# Nanobody mutations at the surface of a receiver domain

The site studied here mixed greasy side chains with charged groups and exposed backbone, spread over helices, strands and loops. A binder had to cover nonpolar surface without leaving buried polar atoms unpaired. The target was a cyclic-phosphate processing Receiver domain-containing protein from a marine sediment metagenome, and the binder was a nanobody (VHH). All structures and binding effects described here were computed, not measured.

Target sequence: MLVFILEDDPVRMEKFIRELSCDEIHHVETVDAGKELLLKNKYDLLLLDHDLGGEQMVDSWKQNTGYQLAKFIPKTQNKDTPCITHTCNPAGADNILSVLPHAIKVPFPSLNIAAIGEFVEQHKQGM

Starting nanobody: QVQLQESGGGLVQAGGSLRLSCAASGNIDSIVAMGWYRQAPGKEREFVAGIYGSVTFYADSVKGRFTISRDNAKNTVYLQMNSLKPEDTAVYYCAAKLRGESDYYWGQGTQVTVSS

Folding the sequences together gives this model.
């Protein structure tokens, strides 16, 4: 299972690495890096945060959000890939679902990371 | 179109238990996930528990005390709430996610009040 993760919090990323049972993880912290990988690879699961924190920057950094990456995903081979947005930002989660209607929202503290493989299998069978 | 009807709320003393039910009707074959959210006065609605097939998700504040389950024959989802605390007091809302739809469907809510 090849998993894509958009996440800039190293504590969350350590938990993903420790608990996620998969063959390979592709981890990015920015929208631009995510676009490159999503064009090159077909993933079995997408895990999207919304708030890609960091330094305040001019208007270009408003475009470094999980929502902006989510808007790009339908243009790639990953348009139907199973997706969970794990953001704790309710408005960000709703925005992601508005462009990826097959996605579900589960706040990061509520993720059952160890059971994510079962979610992917059931998504394939229910979709 | 899905309709959700919650039941089972009420007043209970701290340490007690309640079981919430959410019956779904309408386009139930399109439901891919169901769950529970809650909203206390003056607070934002927060996720409590969800079920996607056999996979369950729980908020940290309820893990070990609450159990979500589904009866497919009745198209009903349950929330067994044990060891209730005053901070569990809220209106509890059932939610359903339909295949390919961005917006969730919501029930009317049921009040849970836990007294000390």
């Amino acid at each position: 299972m090849l998993v894509f993760i958009l996440e800039d919090d190293p504590v969350r990323m350590e938990k993903f690495i420790r608990e996620l049972s998969c063959d390979e993880i592709h981890h990015v912290e920015t929208v631009d890096a995510g676009k490159e990988l999503l064009l090159k690879n077909k993933y079995d699961l997408l895990l999207l945060d919304h708030d890609l924190g960091g330094e305040q920057m001019v208007d270009s950094w408003k475009q470094n959000t999980g929502y902006q990456l989510a808007k790009f995903i339908p243009k790639t081979q990953n348009k139907d890939t199973p997706c969970i947005t794990h953001t704790c930002n309710p408005a960000g989660a709703d925005n992601i679902l508005s462009v990826l209607p097959h996605a579900i929202k589960v706040p990061f503290p509520s993720l059952n990371i160890a059971a994510i493989g079962e979610f992917v299998e059931q998504h394939k069978q229910g979709m | 179109q899905v309709q959700l009807q919650e039941s089972g709320g009420g007043l209970v003393q701290a340490g007690g238990s309640l079981r919430l039910s959410c019956a779904a009707s309408g386009n139930i074959d399109s439901i891919v996930a169901m769950g529970w959210y809650r909203q206390a006065p003056g607070k934002e609605r927060e996720f409590v528990a969800g079920i996607y097939g056999s996979v369950t998700f729980y908020a940290d504040s309820v893990k070990g005390r609450f159990t979500i389950s589904r009866d497919n024959a009745k198209n009903t989802v349950y929330l067994q709430m044990n060891s209730l605390k005053p901070e569990d007091t809220a209106v509890y809302y059932c939610a359903a996610k339909l295949r390919g739809e961005s917006d969730y469907y919501w029930g009317q809510g049921t009040q849970v009040t836990v007294s000390s």

Residues were numbered sequentially along each chain, not by an antibody scheme. Each candidate carried a mutation in the nanobody and was compared with the template, meaning the best design up to that point.

## 1. Y104->M

Y104 in CDR3 lay against target L97 and K105. Methionine at this position was predicted to destabilize the complex severely, and no reliable binding arrangement emerged. A thin, flexible chain probably could not replace the broad face of the ring.

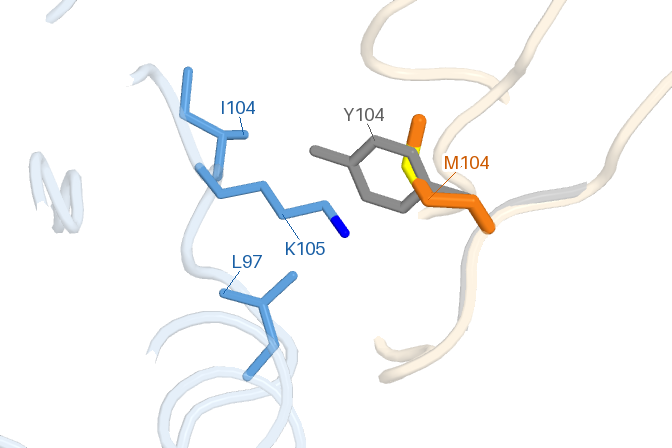
Y104->M, laid onto the template's pose near target L97, I104 and K105, with the old side chain gray, the new one orange and target residues blue. In every panel, a dashed line is a polar contact in that particular model; only those that persist from model to model count as bonds in the text.

## 2. G100->L

G100, also in CDR3, only grazed target P101. Leucine was predicted to stabilize the complex, and this candidate became the template. The new side chain rested against H102 in a target loop, although nanobody Y52 lost its hydrogen bond to target H123. Leucine likely covered surface that glycine, lacking a side chain, had left open.

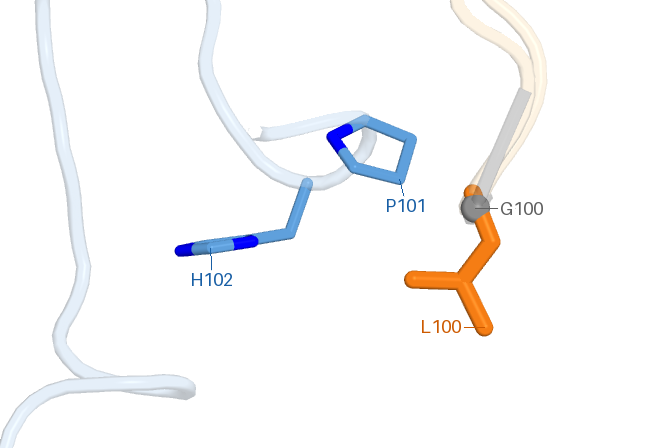
G100->L beside target P101 and H102.

## 3. V55->Y

V55 in CDR2 contacted E118 on a target helix. The tyrosine candidate was predicted to form a less stable complex and was set aside. Y55 reached target N112, A115, I116 and F119 and hydrogen-bonded to the N112 backbone, but the nanobody shifted. Its S54 lost a hydrogen bond to target Q122, and its F57 left target L111 and N112. In this template, accommodating the ring may have cost more than it returned.

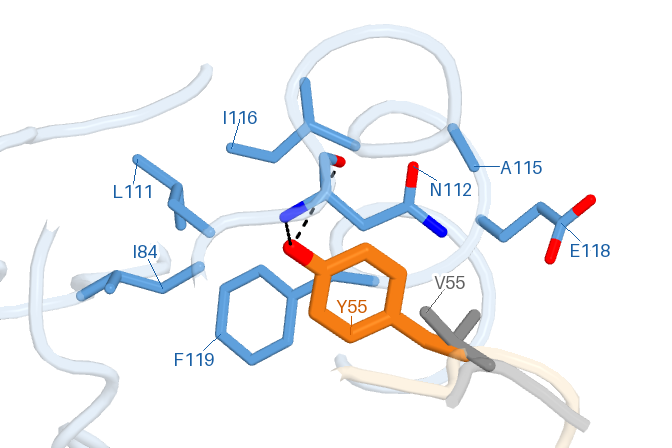
V55->Y among target L111, N112, A115, I116, E118 and F119.

## 4. F57->Y

F57 in CDR2 sat against target V106, L111 and N112. Adding a hydroxyl to its ring was predicted to be strongly destabilizing, and the nanobody could no longer be placed with confidence. The polar group may have been hard to fit into these largely nonpolar surroundings.

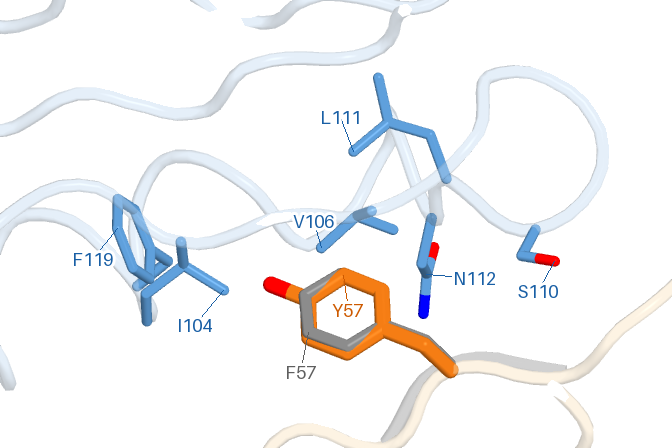
F57->Y near target I104, V106, L111 and N112.

## 5. F57->I

Isoleucine next replaced the same ring, which contacted target V106, L111 and N112. A large predicted destabilization followed, again without a dependable pose. Nonpolar character alone seemed insufficient, perhaps because a short, branched chain could not fill the space of a flat ring.

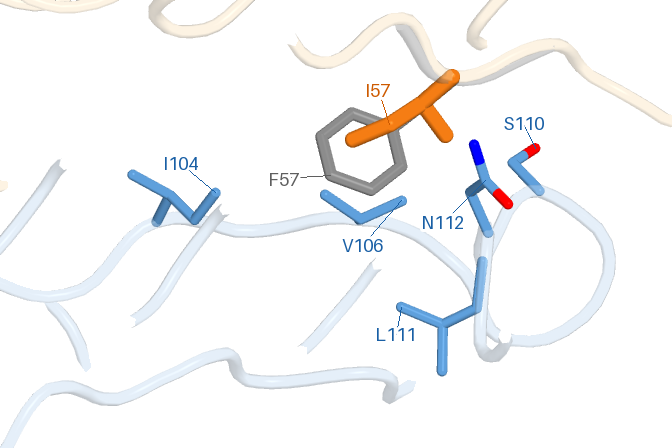
F57->I, laid onto the template's pose near target I104, V106, L111 and N112.

## 6. S102->E

S102 in CDR3 hydrogen-bonded to the backbone of target L97. With glutamate there, the complex was predicted to be far less stable, and its geometry was uncertain. Serine can donate a hydrogen bond to a backbone carbonyl, whereas charged glutamate cannot, and the longer chain may also have crowded the contact.

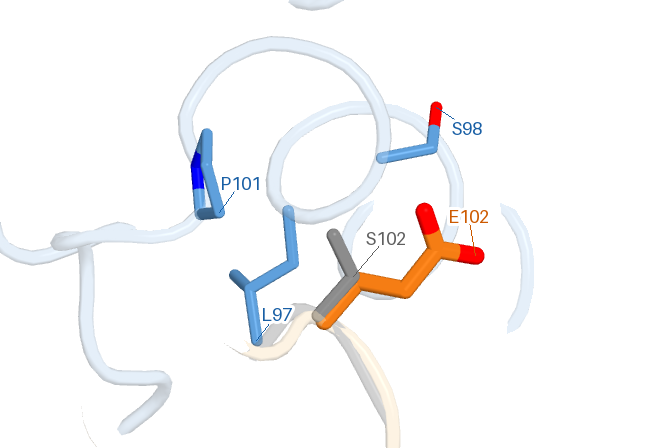
S102->E beside target L97, S98 and P101.

## 7. L100->Y

L100 in CDR3 leaned on target H102. Exchanging it for tyrosine left predicted stability essentially unchanged, so the template kept leucine. Y100 also contacted H102. Nanobody Y52 regained contact and a hydrogen bond with target H123, while V32 and Y52 lost touch with target M127, and S54 lost a hydrogen bond to target E118. Either bulky side chain apparently served to cover H102.

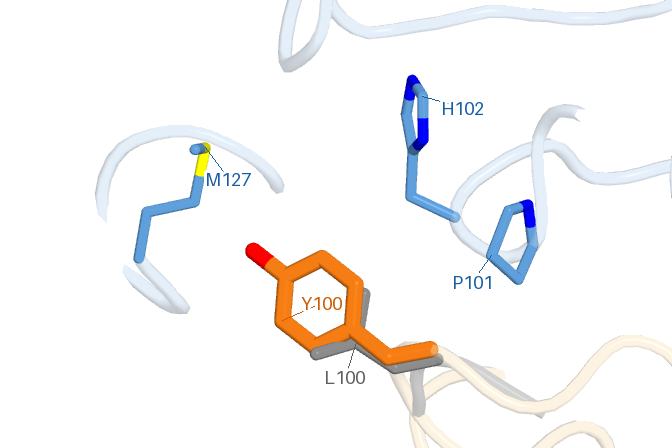
L100->Y near target P101, H102 and M127.

## 8. Y104->W

In the template, Y104 touched target L97 and K105 and hydrogen-bonded to the K105 backbone. Tryptophan was predicted to destabilize the complex sharply, yielding no trustworthy pose. Since methionine had also fared poorly, the position probably depended on tyrosine's particular shape and hydrogen bonding, beyond mere bulk or aromaticity.

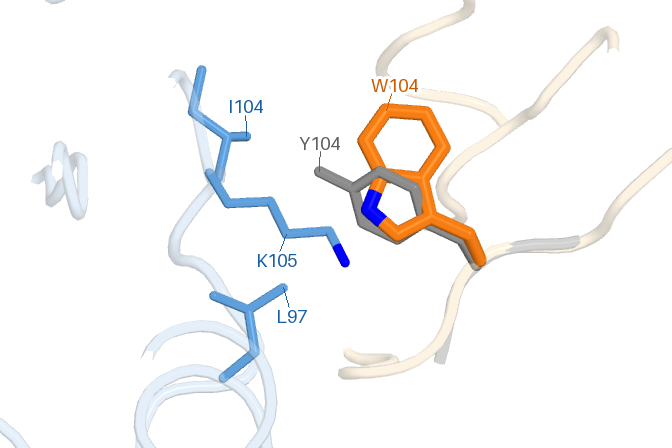
Y104->W, laid onto the template's pose near target L97, I104 and K105.

## 9. Y58->L

Y58 in CDR2 made only glancing contact with target P109 and S110. The mutation to leucine was predicted to stabilize the complex and was carried forward alongside L100. L58 remained just as peripheral, and nanobody S54 lost its hydrogen bond to target E118, so the contacts did not explain the gain.

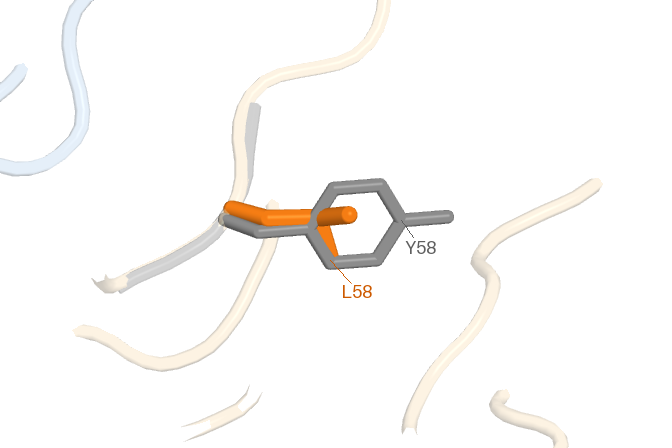
Y58->L, with no target residue close enough to be drawn.

## 10. Y52->H

Y52 in CDR2 nestled among target I104, F119, Q122, H123 and M127, hydrogen-bonding to H123 and the M127 backbone. Predicted stability fell steeply with histidine, and no convincing pose was found. The smaller, more polar ring probably could not span the distance between the target's strand and helix.

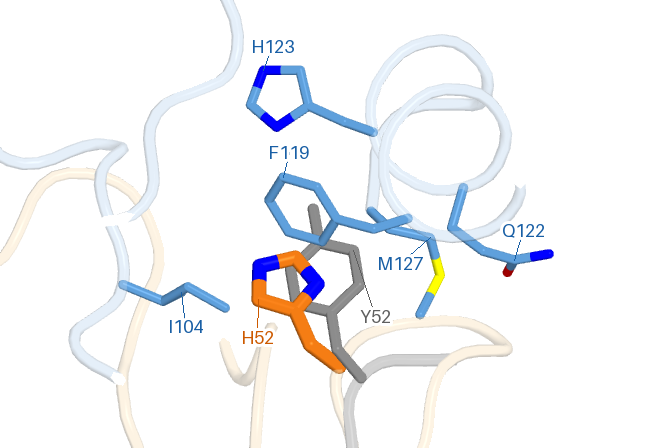
Y52->H, laid onto the template's pose among target I104, F119, Q122, H123 and M127.

## 11. F57->L

By this stage, nanobody F57 contacted target I104, V106, L111 and N112. Leucine was predicted to destabilize the complex greatly, leaving the nanobody's position unresolved. As with isoleucine, an aliphatic chain seemed a poor substitute for the planar ring.

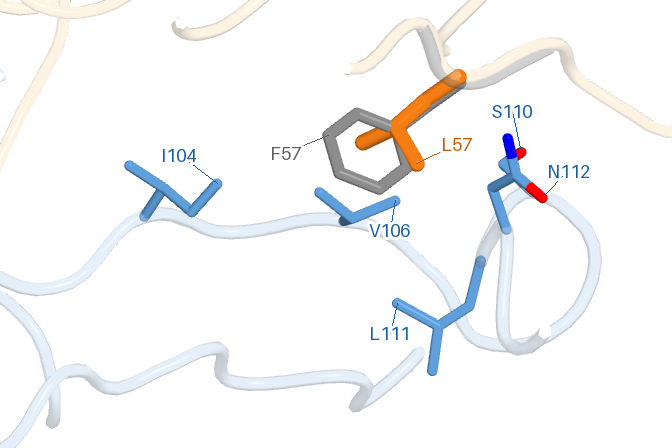
F57->L, laid onto the template's pose near target I104, V106, L111 and N112.

## 12. V55->Y

Tyrosine was tried again at V55, which touched target E118 and F119 in the template that now carried L58. This time it was predicted to stabilize the complex, and the candidate became the template. Y55 hydrogen-bonded to the target N112 backbone and lay across N112, A115, I116, E118 and F119. Nanobody F57 again gave up target L111 and N112, but the earlier shift in pose did not recur. This candidate differed from candidate 3 only at position 58, suggesting that leucine there helped the loop accommodate the ring.

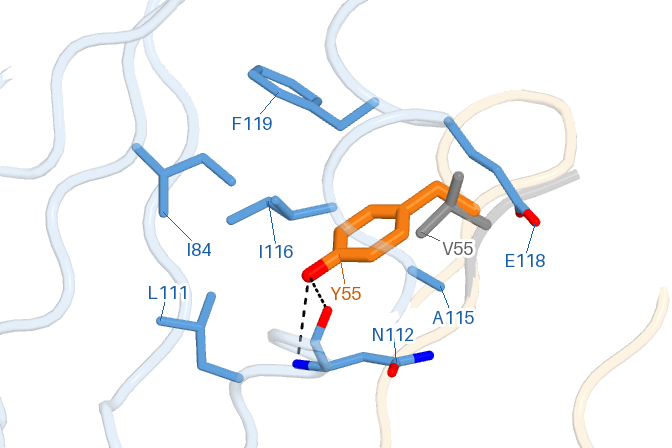
V55->Y among target L111, N112, A115, I116, E118 and F119.

## 13. F57->Y

With Y55 in place, nanobody F57 rested on target I104 and V106. Tyrosine was predicted to cause a large loss of stability. Y57 touched the same residues, so the contacts alone did not account for the result, although an unpaired hydroxyl beside a nonpolar strand would fit both tyrosine candidates at this position.

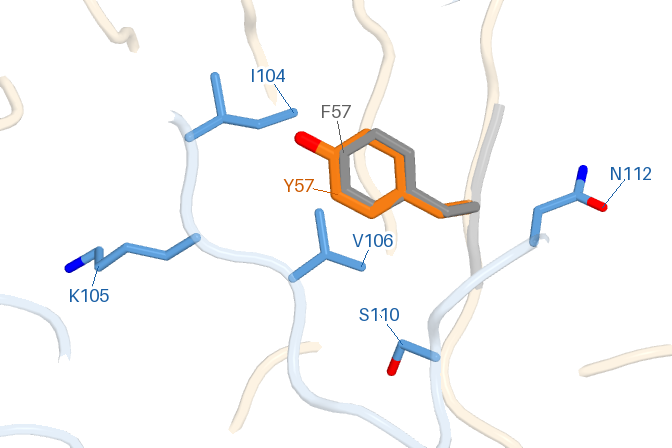
F57->Y near target I104, K105, V106, S110 and N112.

## 14. S54->D

S54 in CDR2 only brushed target E118 and Q122. Aspartate was predicted to be highly destabilizing. The nanobody adopted a different pose, in which D54 made no persistent contact with the target. Repulsion between the new carboxylate and target E118 was a plausible cause.

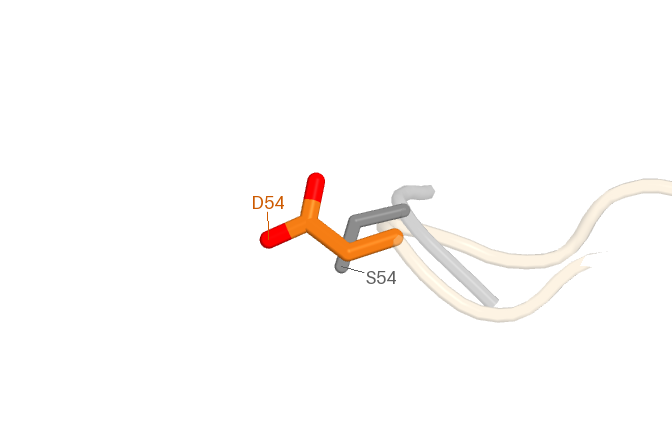
S54->D, with the template laid onto the new pose and no target residue close enough to be drawn.

## 15. F57->L

Leucine was revisited at F57, whose ring lay on target I104 and V106. The complex was predicted to be destabilized by a wide margin, and the template was retained. The nanobody moved to another surface, with L57 against target P10, M13 and E14. This relocation suggested that the ring helped anchor the original pose.

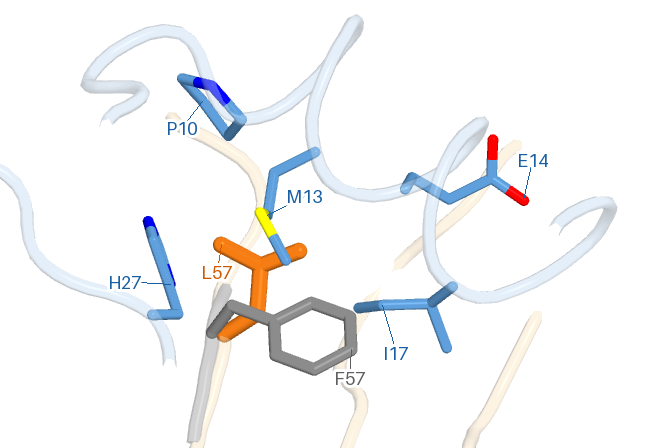
F57->L, with the template laid onto the new pose, near target P10, M13, E14, I17 and H27.

## What the predictions favored

The best design was candidate 12, which combined V55->Y/Y58->L/G100->L. It was predicted to form a far more stable complex than the starting nanobody, with a confidently modelled interface.

Final nanobody: QVQLQESGGGLVQAGGSLRLSCAASGNIDSIVAMGWYRQAPGKEREFVAGIYGSYTFLADSVKGRFTISRDNAKNTVYLQMNSLKPEDTAVYYCAAKLRLESDYYWGQGTQVTVSS

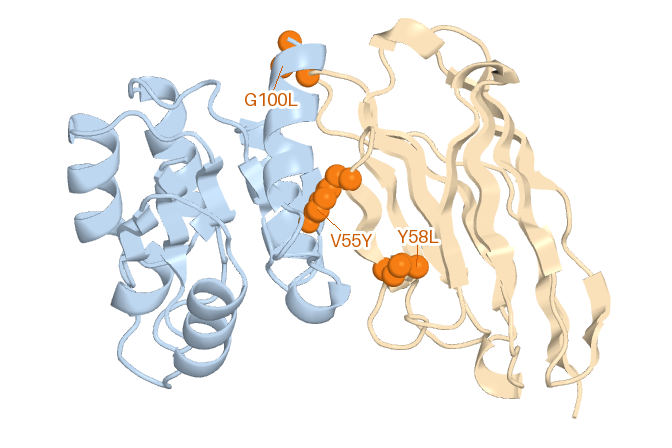
The whole final complex, with the target pale blue, the nanobody pale orange and side chains that differ from the start shown as orange spheres.

The predictions favored an aromatic core on the nanobody: phenylalanine at 57 on target I104 and V106, tyrosine at 52 between target I104 and the helix bearing F119 and H123, and tyrosine at 104 along target K105. Tyrosine at 55 extended this core over target A115, I116 and F119, but helped only when position 58 was leucine. At 100, leucine or tyrosine suited target H102.

Around this core, the modelled interface relied on hydrogen bonds to the target backbone, with nanobody Y55, K63, K97, R99, S102 and Y104 pairing with target N112, P109, P101, G126, L97 and K105, respectively. Nanobody F47 also covered target P107 and S110, and the T56 backbone bonded to target N112, though neither was varied. The predictions argued against acidic side chains in place of the serines at 54 and 102, and against every replacement tried for the rings at 52, 57 and 104, even chemically conservative ones.